User: What is the target?

Advisor: It is DND132_0313, a UPF0235 protein from Desulfovibrionales. The site combines its N-terminal region and nearby strands with a helical stretch near the C-terminus.

User: The binder is a nanobody, numbered sequentially rather than by an antibody scheme.

Target: MFVSERESGWALDVWAQPGARKDEVAGEYQGCLKVRLRAPAVDNKANKGLVAYIARLLQLKKSQVEIVSGHASRRKHLALNTAGEPDWGSLLSGNAPQ

Starting binder: QVQLVESGGGLVRTGGSLRLSCAASGSGLSLLDFKWYRQAPGLQREWIATIGLSGSVKYASSVEGRFTGSRENEETVYLYLNNLEPEDTAVYYCEVLDLSYLRSYWGQGTQVTVSS

Folding the sequences together gives this model.
């Protein structure tokens, strides 16, 4: 499962795919949330893009989303500094309603 | 594909209680939040509860304090309806979001009827 509860917040495992046509959630891959990002695969640009996108989807401030490990890897471990459990359905907000 | 089945509805008197169940089944499941809705005749479908992965529950103000949601496991949730009033008469629907297919699934609903 790509989501886990922490002592004070949540953790999210992401498989980042930079250089895509648009930012979008693309399902699950190897136990991670697969995320396509428009930002190119150069250092901080993809990482900043991921943080901004996840924060927007989950209605968090960017300061509430942090890459804890995997800064130079496709597989990234994110911390979500939240008071309660996020509305995980918001991860699909870029998709047509079913 | 995901199949979602609600159960536990019925006829009860004012002040009565019911337990609704929602069970998901299928292959390739990666289920996220479960949500409970209800729809009374002639009205729009109303969101009433969201049950997260941790089992945390958020409620609409119209049912808070009277209804209790819980999550048994990844595939099954409950909604306990207490102190029922005639205004709670509706078809109750369950929705689950599935990451594997990037969509939500709905059950057919279960009827709750509260008599005076």
């Amino acid at each position: 499962m790509f989501v886990s509860e922490r002592e004070s917040g949540w953790a999210l495992d992401v498989w980042a795919q930079p250089g895509a046509r648009k930012d979008e959630v693309a399902g699950e891959y190897q136990g991670c949330l697969k995320v396509r990002l428009r930002a190119p695969a150069v250092d901080n640009k993809a990482n900043k893009g991921l943080v901004a996108y996840i924060a927007r989807l989950l209605q968090l401030k960017k300061s509430q989303v942090e890459i804890v490990s995997g800064h130079a890897s496709r597989r990234k471990h994110l911390a979500l500094n939240t008071a309660g459990e996020p509305d995980w359905g918001s991860l699909l907000s870029g998709n047509a309603p079913q | 594909q995901v199949q979602l089945v609600e159960s536990g509805g019925g006829l009860v008197r004012t002040g009565g209680s019911l337990r609704l169940s929602c069970a998901a089944s299928g292959s390739g499941l990666s289920l996220l939040d479960f949500k409970w809705y209800r729809q009374a005749p002639g009205l729009q479908r109303e969101w009433i509860a969201t049950i997260g992965l941790s089992g945390s529950v958020k409620y609409a103000s119209s049912v808070e304090g009277r209804f209790t949601g819980s999550r048994e496991n990844e595939e099954t949730v409950y909604l306990y309806l207490n102190n029922l009033e005639p205004e709670d008469t509706a078809v109750y629907y369950c929705e689950v979001l599935d990451l594997s297919y990037l969509r939500s699934y709905w059950g057919q609903g279960t009827q709750v009827t509260v008599s005076s």

How do they meet?

Advisor: Every structure and binding effect here is computed, not measured. The binder's CDR1 lies against target Phe2 and Trp88, CDR2 hydrogen-bonds to target Glu85, and CDR3 leucines cover target Phe2, Gly27 and Leu92. Each trial mutates the incumbent, the best binder so far, and only an improvement replaces it.

User: Does the Ser100Gln variant outperform the starting design?

Advisor: No, they are predicted to bind alike. In CDR3, serine has no stable contact and glutamine only grazes target Glu28, so the mutation is not kept.

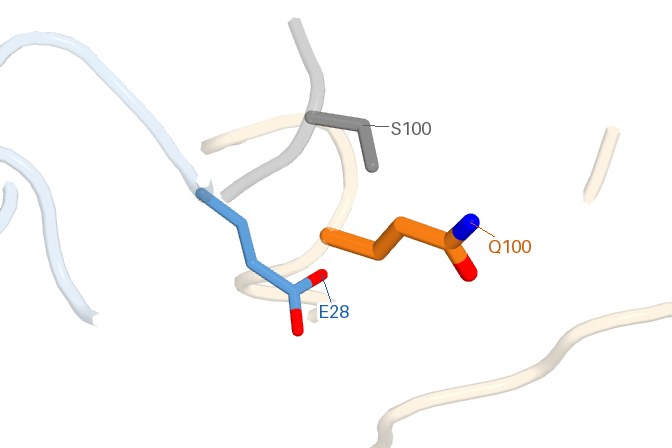
Ser100Gln near target Glu28, with the old side chain gray, the new one orange and target residues blue. Throughout, dashed lines are the polar contacts of just the one model drawn; the text goes by what most predictions agree on, which may be fewer bonds.

User: Tighter or looser binding after Gly52Asn/Ser100Gln/Leu102Asp?

Advisor: Looser, by prediction. Gly52 in CDR2 sits at the edge of target Glu85, and Leu102 in CDR3 rests on target Ala26 and Gly27. The variant has no reliable pose, so contacts cannot identify the cause.

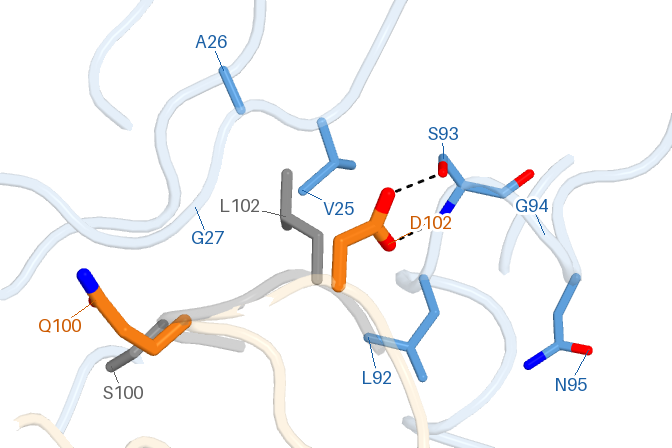
Leu102Asp and Ser100Gln with target Ala26, Gly27, Leu92 and Ser93.

User: Good or bad for binding: Asp98Ala/Ser100Gln/Leu102Asp?

Advisor: Good, in the model, and this becomes the incumbent. Asp102 trades leucine's packing for hydrogen bonds to the backbone and side chain of target Ser93. Ala98 still just brushes target Leu92, and Gln100 has no stable contact. Binder Leu99 gains target Leu91, while binder Lys35 loses its salt bridge to target Asp87. The new hydrogen bonds plausibly help, though no mutation earns sole credit. Gly52Asn now looks suspect in the previous trial.

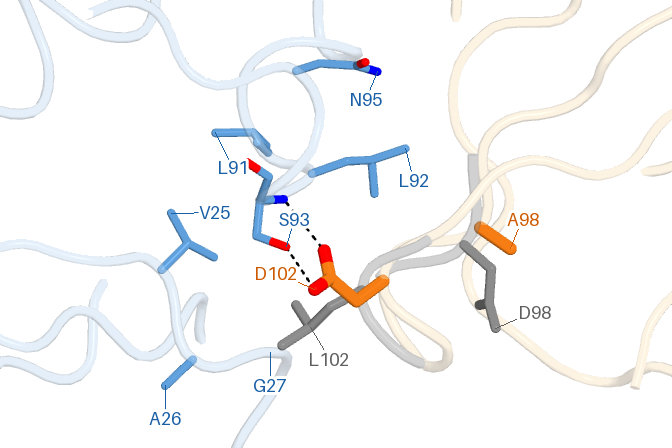
Leu102Asp and Asp98Ala with target Gly27, Leu92 and Ser93.

User: Does Asp33Asn outperform the incumbent?

Advisor: No, it is predicted to underperform. Asp33 in CDR1 lies near the like charges of target Glu85 and Asp87, but it packs against target Trp88 and hydrogen-bonds to its backbone. Asparagine makes only glancing contacts. Removing the repulsion apparently does not repay losing the hold on Trp88.

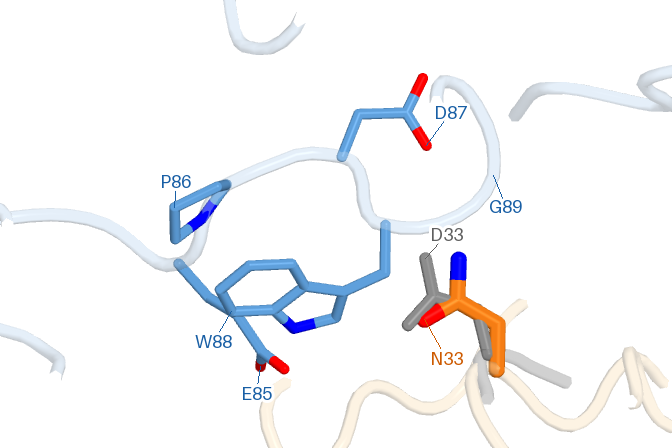
Asp33Asn beside target Glu85, Asp87 and Trp88.

User: Tighter or looser after Leu32Phe?

Advisor: Tighter, as computed, so it is carried forward. This CDR1 leucine packs only against target Trp88, whereas phenylalanine also reaches Met1 and Val3, probably covering more of that hydrophobic patch. The Lys35 salt bridge returns and binder Leu97 gains target Trp88 and Gly89, although binder Ser30 loses its hydrogen bond to target Glu28.

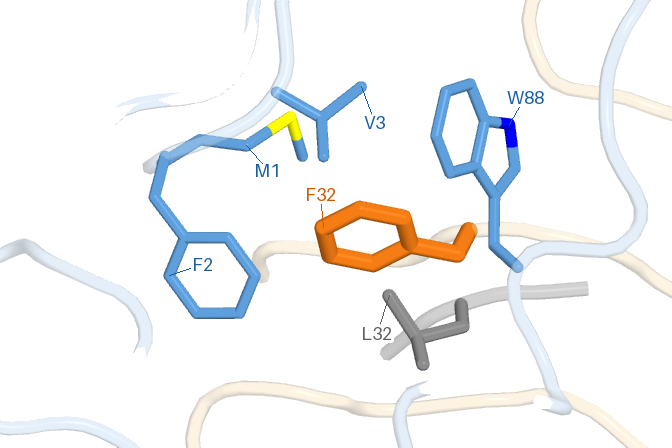
Leu32Phe among target Met1, Phe2, Val3 and Trp88.

User: Is Asp33Ile/Ser56Gly/Asp102Thr good or bad?

Advisor: Bad for predicted binding. Ile33 still meets target Trp88, but Gly56 in CDR2 gives up the hydrogen bond to target Glu85, and Thr102 loses those to Ser93. The pose shifts, with binder Leu31 taking over some of Phe32's packing. The lost hydrogen bonds may explain the decline, but the mutations cannot be separated.

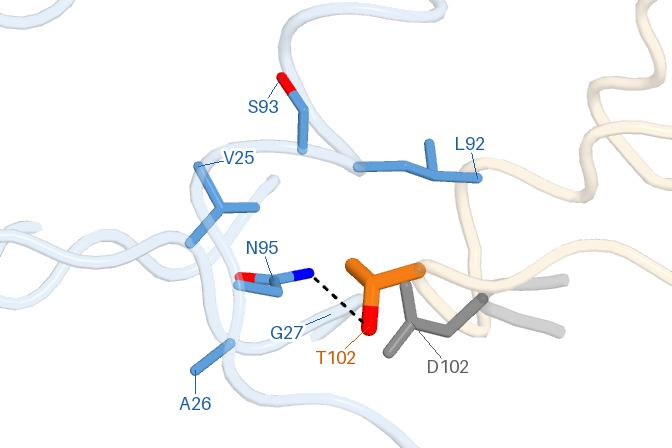
Asp102Thr near target Ala26, Gly27, Leu92 and Ser93.

User: Does Phe32Tyr/Asp33His/Asp102Glu beat the incumbent?

Advisor: No, it falls far behind in the prediction. Tyr32 keeps the ring's contacts and adds target Phe2, but His33 hardly reaches Trp88. The longer Glu102 bonds to the backbone of target Gly27 instead of Ser93, so keeping the charge does not preserve the partner. Binder Lys58 also loses its hydrogen bond to the target's Glu85 backbone.

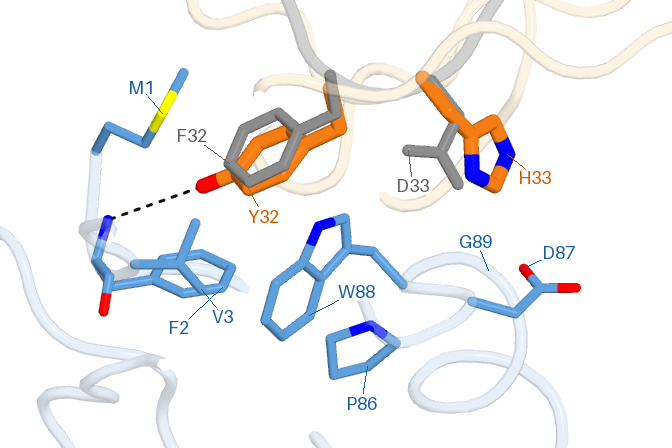
Phe32Tyr and Asp33His with target Met1, Phe2, Val3 and Trp88.

User: Tighter or looser with Asp33Leu/Leu53Met/Arg103Leu?

Advisor: Much looser, the model suggests. Leu33 lies against target Trp88 and charged Asp87 without aspartate's hydrogen bond. Met53 in CDR2 keeps target Trp10 and Trp88 but exchanges Val3 for Met1, while position 103 in CDR3 remains peripheral. Binder Lys58 and Leu97 also lose contacts. These modest changes do not clearly explain so large a drop.

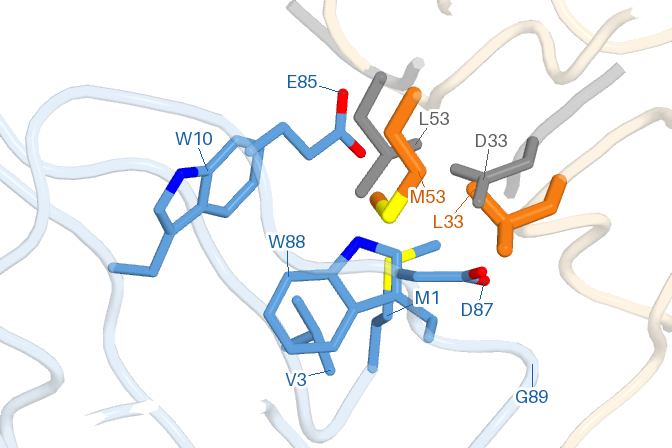
Leu53Met and Asp33Leu with target Val3, Trp10, Asp87 and Trp88.

User: Good or bad: Ser54Asp?

Advisor: Very bad, by prediction, with no dependable pose. Ser54 in CDR2 rests against target Trp10 and hydrogen-bonds to Glu85 through both backbone and side chain. Aspartate probably fits this close-set spot poorly, and it brings a negative charge beside a glutamate.

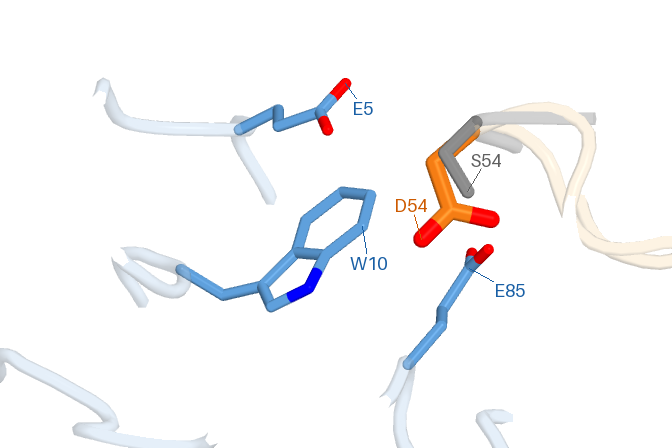
Ser54Asp, overlaid on the earlier design's pose, with target Glu5, Trp10 and Glu85.

User: Does Asp33Asn/Leu99Phe/Asp102His outperform the incumbent?

Advisor: No, its computed binding is far weaker. Asn33 bonds to target Asp87 instead of Trp88, and His102 packs against target Gly27 and Leu92 without the Ser93 hydrogen bonds. Phe99 retains leucine's hydrophobic partners and adds target Leu33. Since Asp33Asn is already unfavorable alone, phenylalanine cannot be judged here.

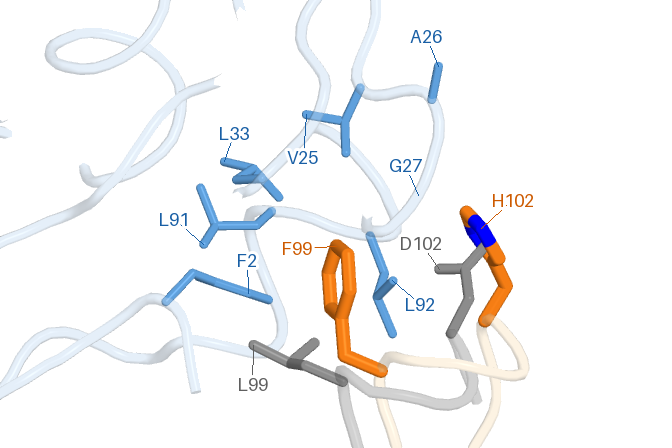
Leu99Phe and Asp102His with target Phe2, Gly27, Leu33 and Leu92.

User: Tighter or looser after Ser54His?

Advisor: Far looser in the prediction, and no convincing pose emerges. Histidine lacks aspartate's negative charge yet also fares badly, suggesting that the spot by target Trp10 and Glu85 suits serine's small size and hydroxyl.

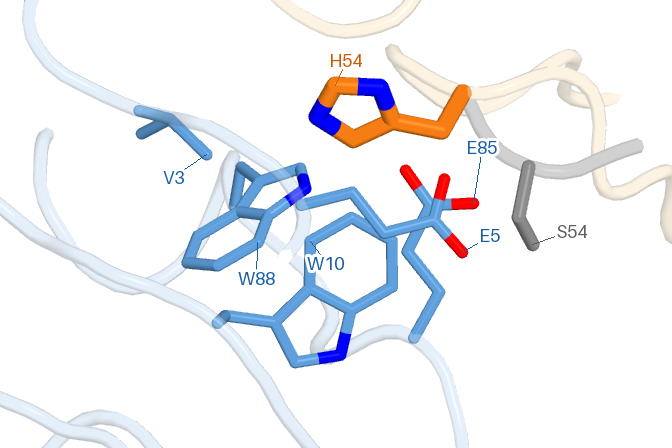
Ser54His near target Glu5, Trp10 and Glu85.

User: Is Asp33Val good or bad for binding?

Advisor: Good, as modelled, making a new incumbent. Valine gives up the backbone hydrogen bond but, unlike asparagine, stays packed against target Trp88 while removing the charge near Glu85 and Asp87. That combination probably helps. CDR1 also rearranges: Leu31 now covers target Met1, Phe2 and Val3, and Phe32 loses its packing.

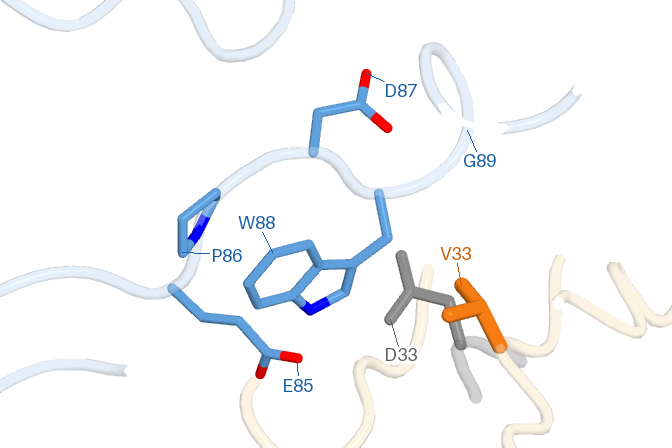
Asp33Val beside target Glu85, Asp87 and Trp88.

User: Does Leu99Val improve on the incumbent?

Advisor: No, it is predicted to do far worse and has no trustworthy pose. Leu99 in CDR3 nestles among target Phe2, Trp88 and Leu92. Valine is also hydrophobic, but is probably too short to bridge them.

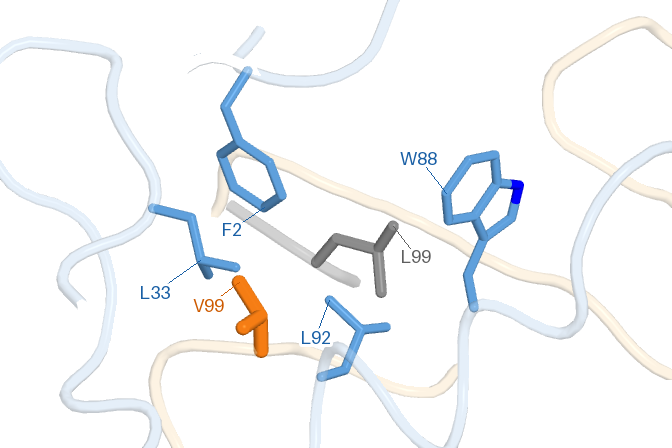
Leu99Val among target Phe2, Leu33, Trp88 and Leu92.

User: Tighter or looser with Leu31Ile?

Advisor: Looser, as computed. Isoleucine keeps target Met1 and Phe2 but loses Val3. The two side chains are the same size, so branching nearer the backbone seems to fit this patch less well.

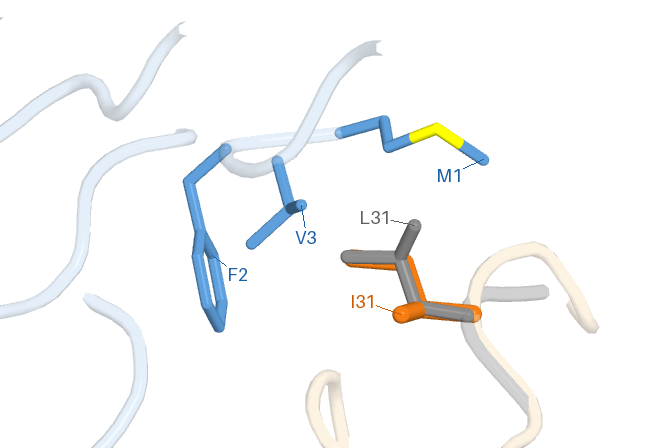
Leu31Ile against target Met1, Phe2 and Val3.

User: Good or bad: Ser30Ile/Ser54Gly/Ser104Asn?

Advisor: Very bad in the model, with the pose left uncertain. Ser30 in CDR1 and Ser104 in CDR3 only skim target Met1 and Leu92, respectively. Gly54 removes the hydroxyl that bonds to target Glu85, making it the likeliest cause, though it is not isolated.

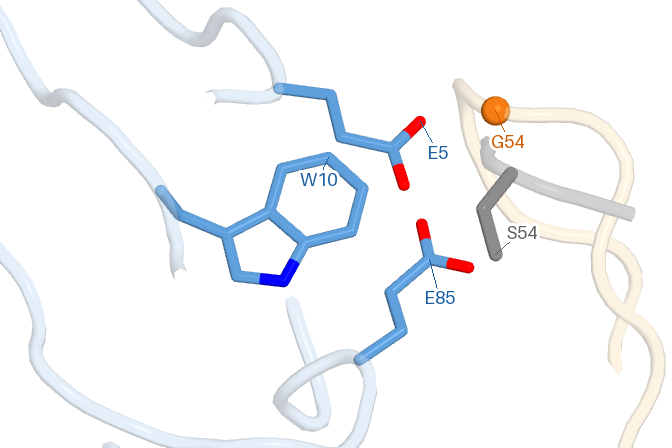
Ser54Gly near target Glu5, Trp10 and Glu85.

User: Does Leu29Val outperform the incumbent?

Advisor: No, predicted binding is about the same. Neither side chain at this CDR1 position makes lasting contact with the target, and leucine stays.

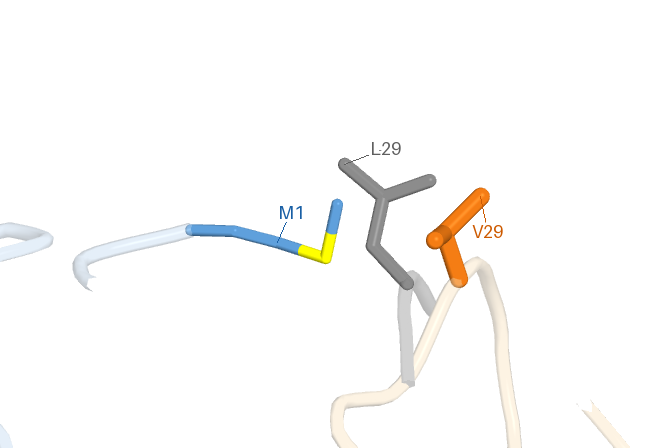
Leu29Val with target Met1.

User: Tighter or looser after Leu53His?

Advisor: Much looser, by prediction. Leu53 packs against target Val3, Trp10 and Trp88. Histidine keeps Trp10 and the backbone hydrogen bond to target Glu85 but loses the other packing. Its flat, polar ring probably suits this hydrophobic cluster poorly.

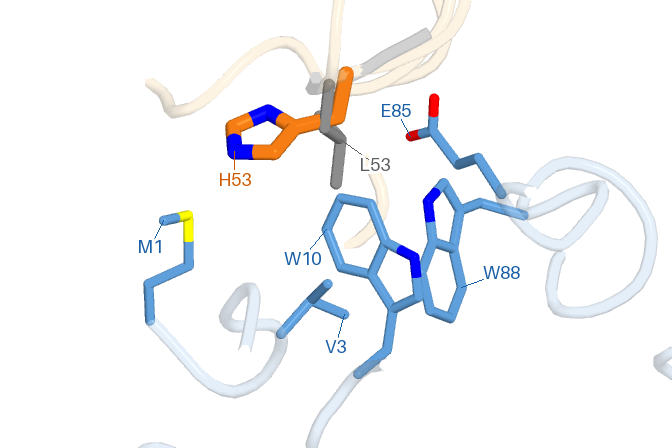
Leu53His among target Val3, Trp10, Glu85 and Trp88.

User: Is Leu53Ala/Ser54Val/Asp102Trp good or bad?

Advisor: Very bad for modelled binding, and no credible pose remains. Alanine shortens the side chain reaching target Trp10 and Trp88, valine lacks the hydroxyl for Glu85, and tryptophan replaces Ser93's partner with a bulky ring. Any of these could contribute.

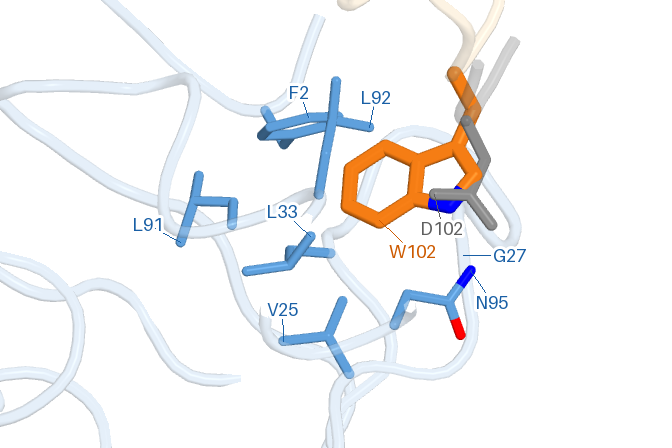
Asp102Trp near target Gly27, Leu91 and Leu92.

User: Does Leu31Ala/Val33Ile/Gly55Asp outperform the incumbent?

Advisor: No, it is predicted to be far weaker, without a reliable pose. Ala31 likely leaves target Met1, Phe2 and Val3 uncovered, Ile33 adds bulk by Trp88, and Asp55 in CDR2 puts a negative charge near Glu85. Their shares are unknown.

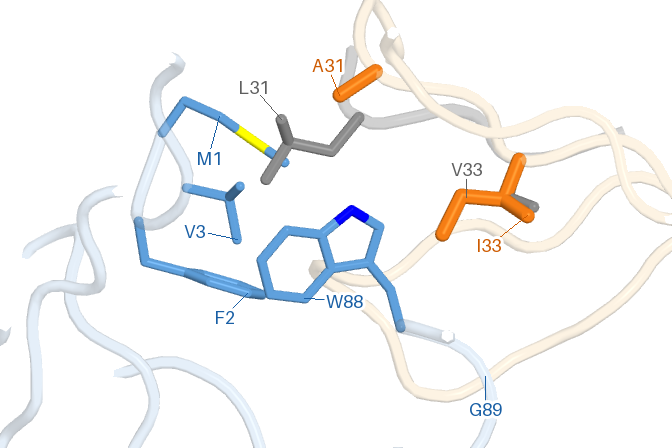
Leu31Ala and Val33Ile with target Met1, Phe2, Val3 and Trp88.

User: Which design is best overall?

Advisor: It is the one carrying Leu32Phe/Asp33Val/Asp98Ala/Ser100Gln/Leu102Asp. It has a confidently modelled interface and is predicted to bind far better than the start.

Final binder: QVQLVESGGGLVRTGGSLRLSCAASGSGLSLFVFKWYRQAPGLQREWIATIGLSGSVKYASSVEGRFTGSRENEETVYLYLNNLEPEDTAVYYCEVLALQYDRSYWGQGTQVTVSS

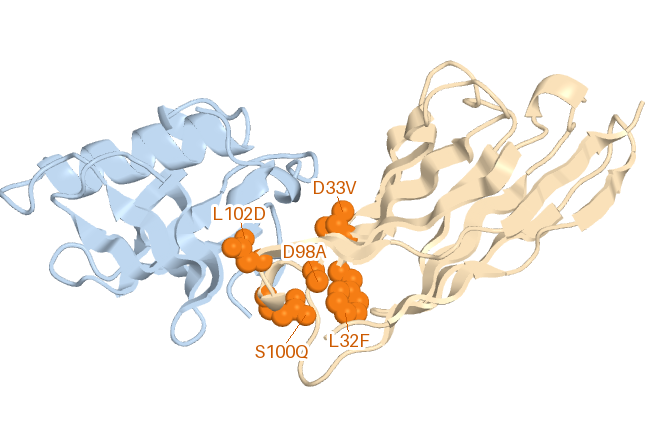
The final complex, with the target pale blue, the binder pale orange and side chains that differ from the start as orange spheres.

User: What does this target want from a binder?

Advisor: The predictions favor well-fitted aliphatic side chains on its hydrophobic patch: binder Leu31 on target Met1, Phe2 and Val3, Val33 on Trp88, Leu53 on Val3, Trp10 and Trp88, and Leu99 on Phe2, Trp88 and Leu92, with Leu97 also on Leu92. Phe32 helps when introduced, but no longer packs against the target in the final pose.

Around that patch they favor short polar side chains: binder Ser54 and Ser56 for target Glu85, and Asp102 for target Ser93. The evidence is strongest for Ser54, since positions 56 and 102 change only alongside others. Binder positions 29 and 100 seem to matter little.

They disfavor acidic or bulky replacements for Ser54, aspartate or asparagine in place of Val33, and histidine at 53. Even Leu31Ile and Leu99Val weaken predicted binding, so side-chain shape and reach appear to matter along with hydrophobicity.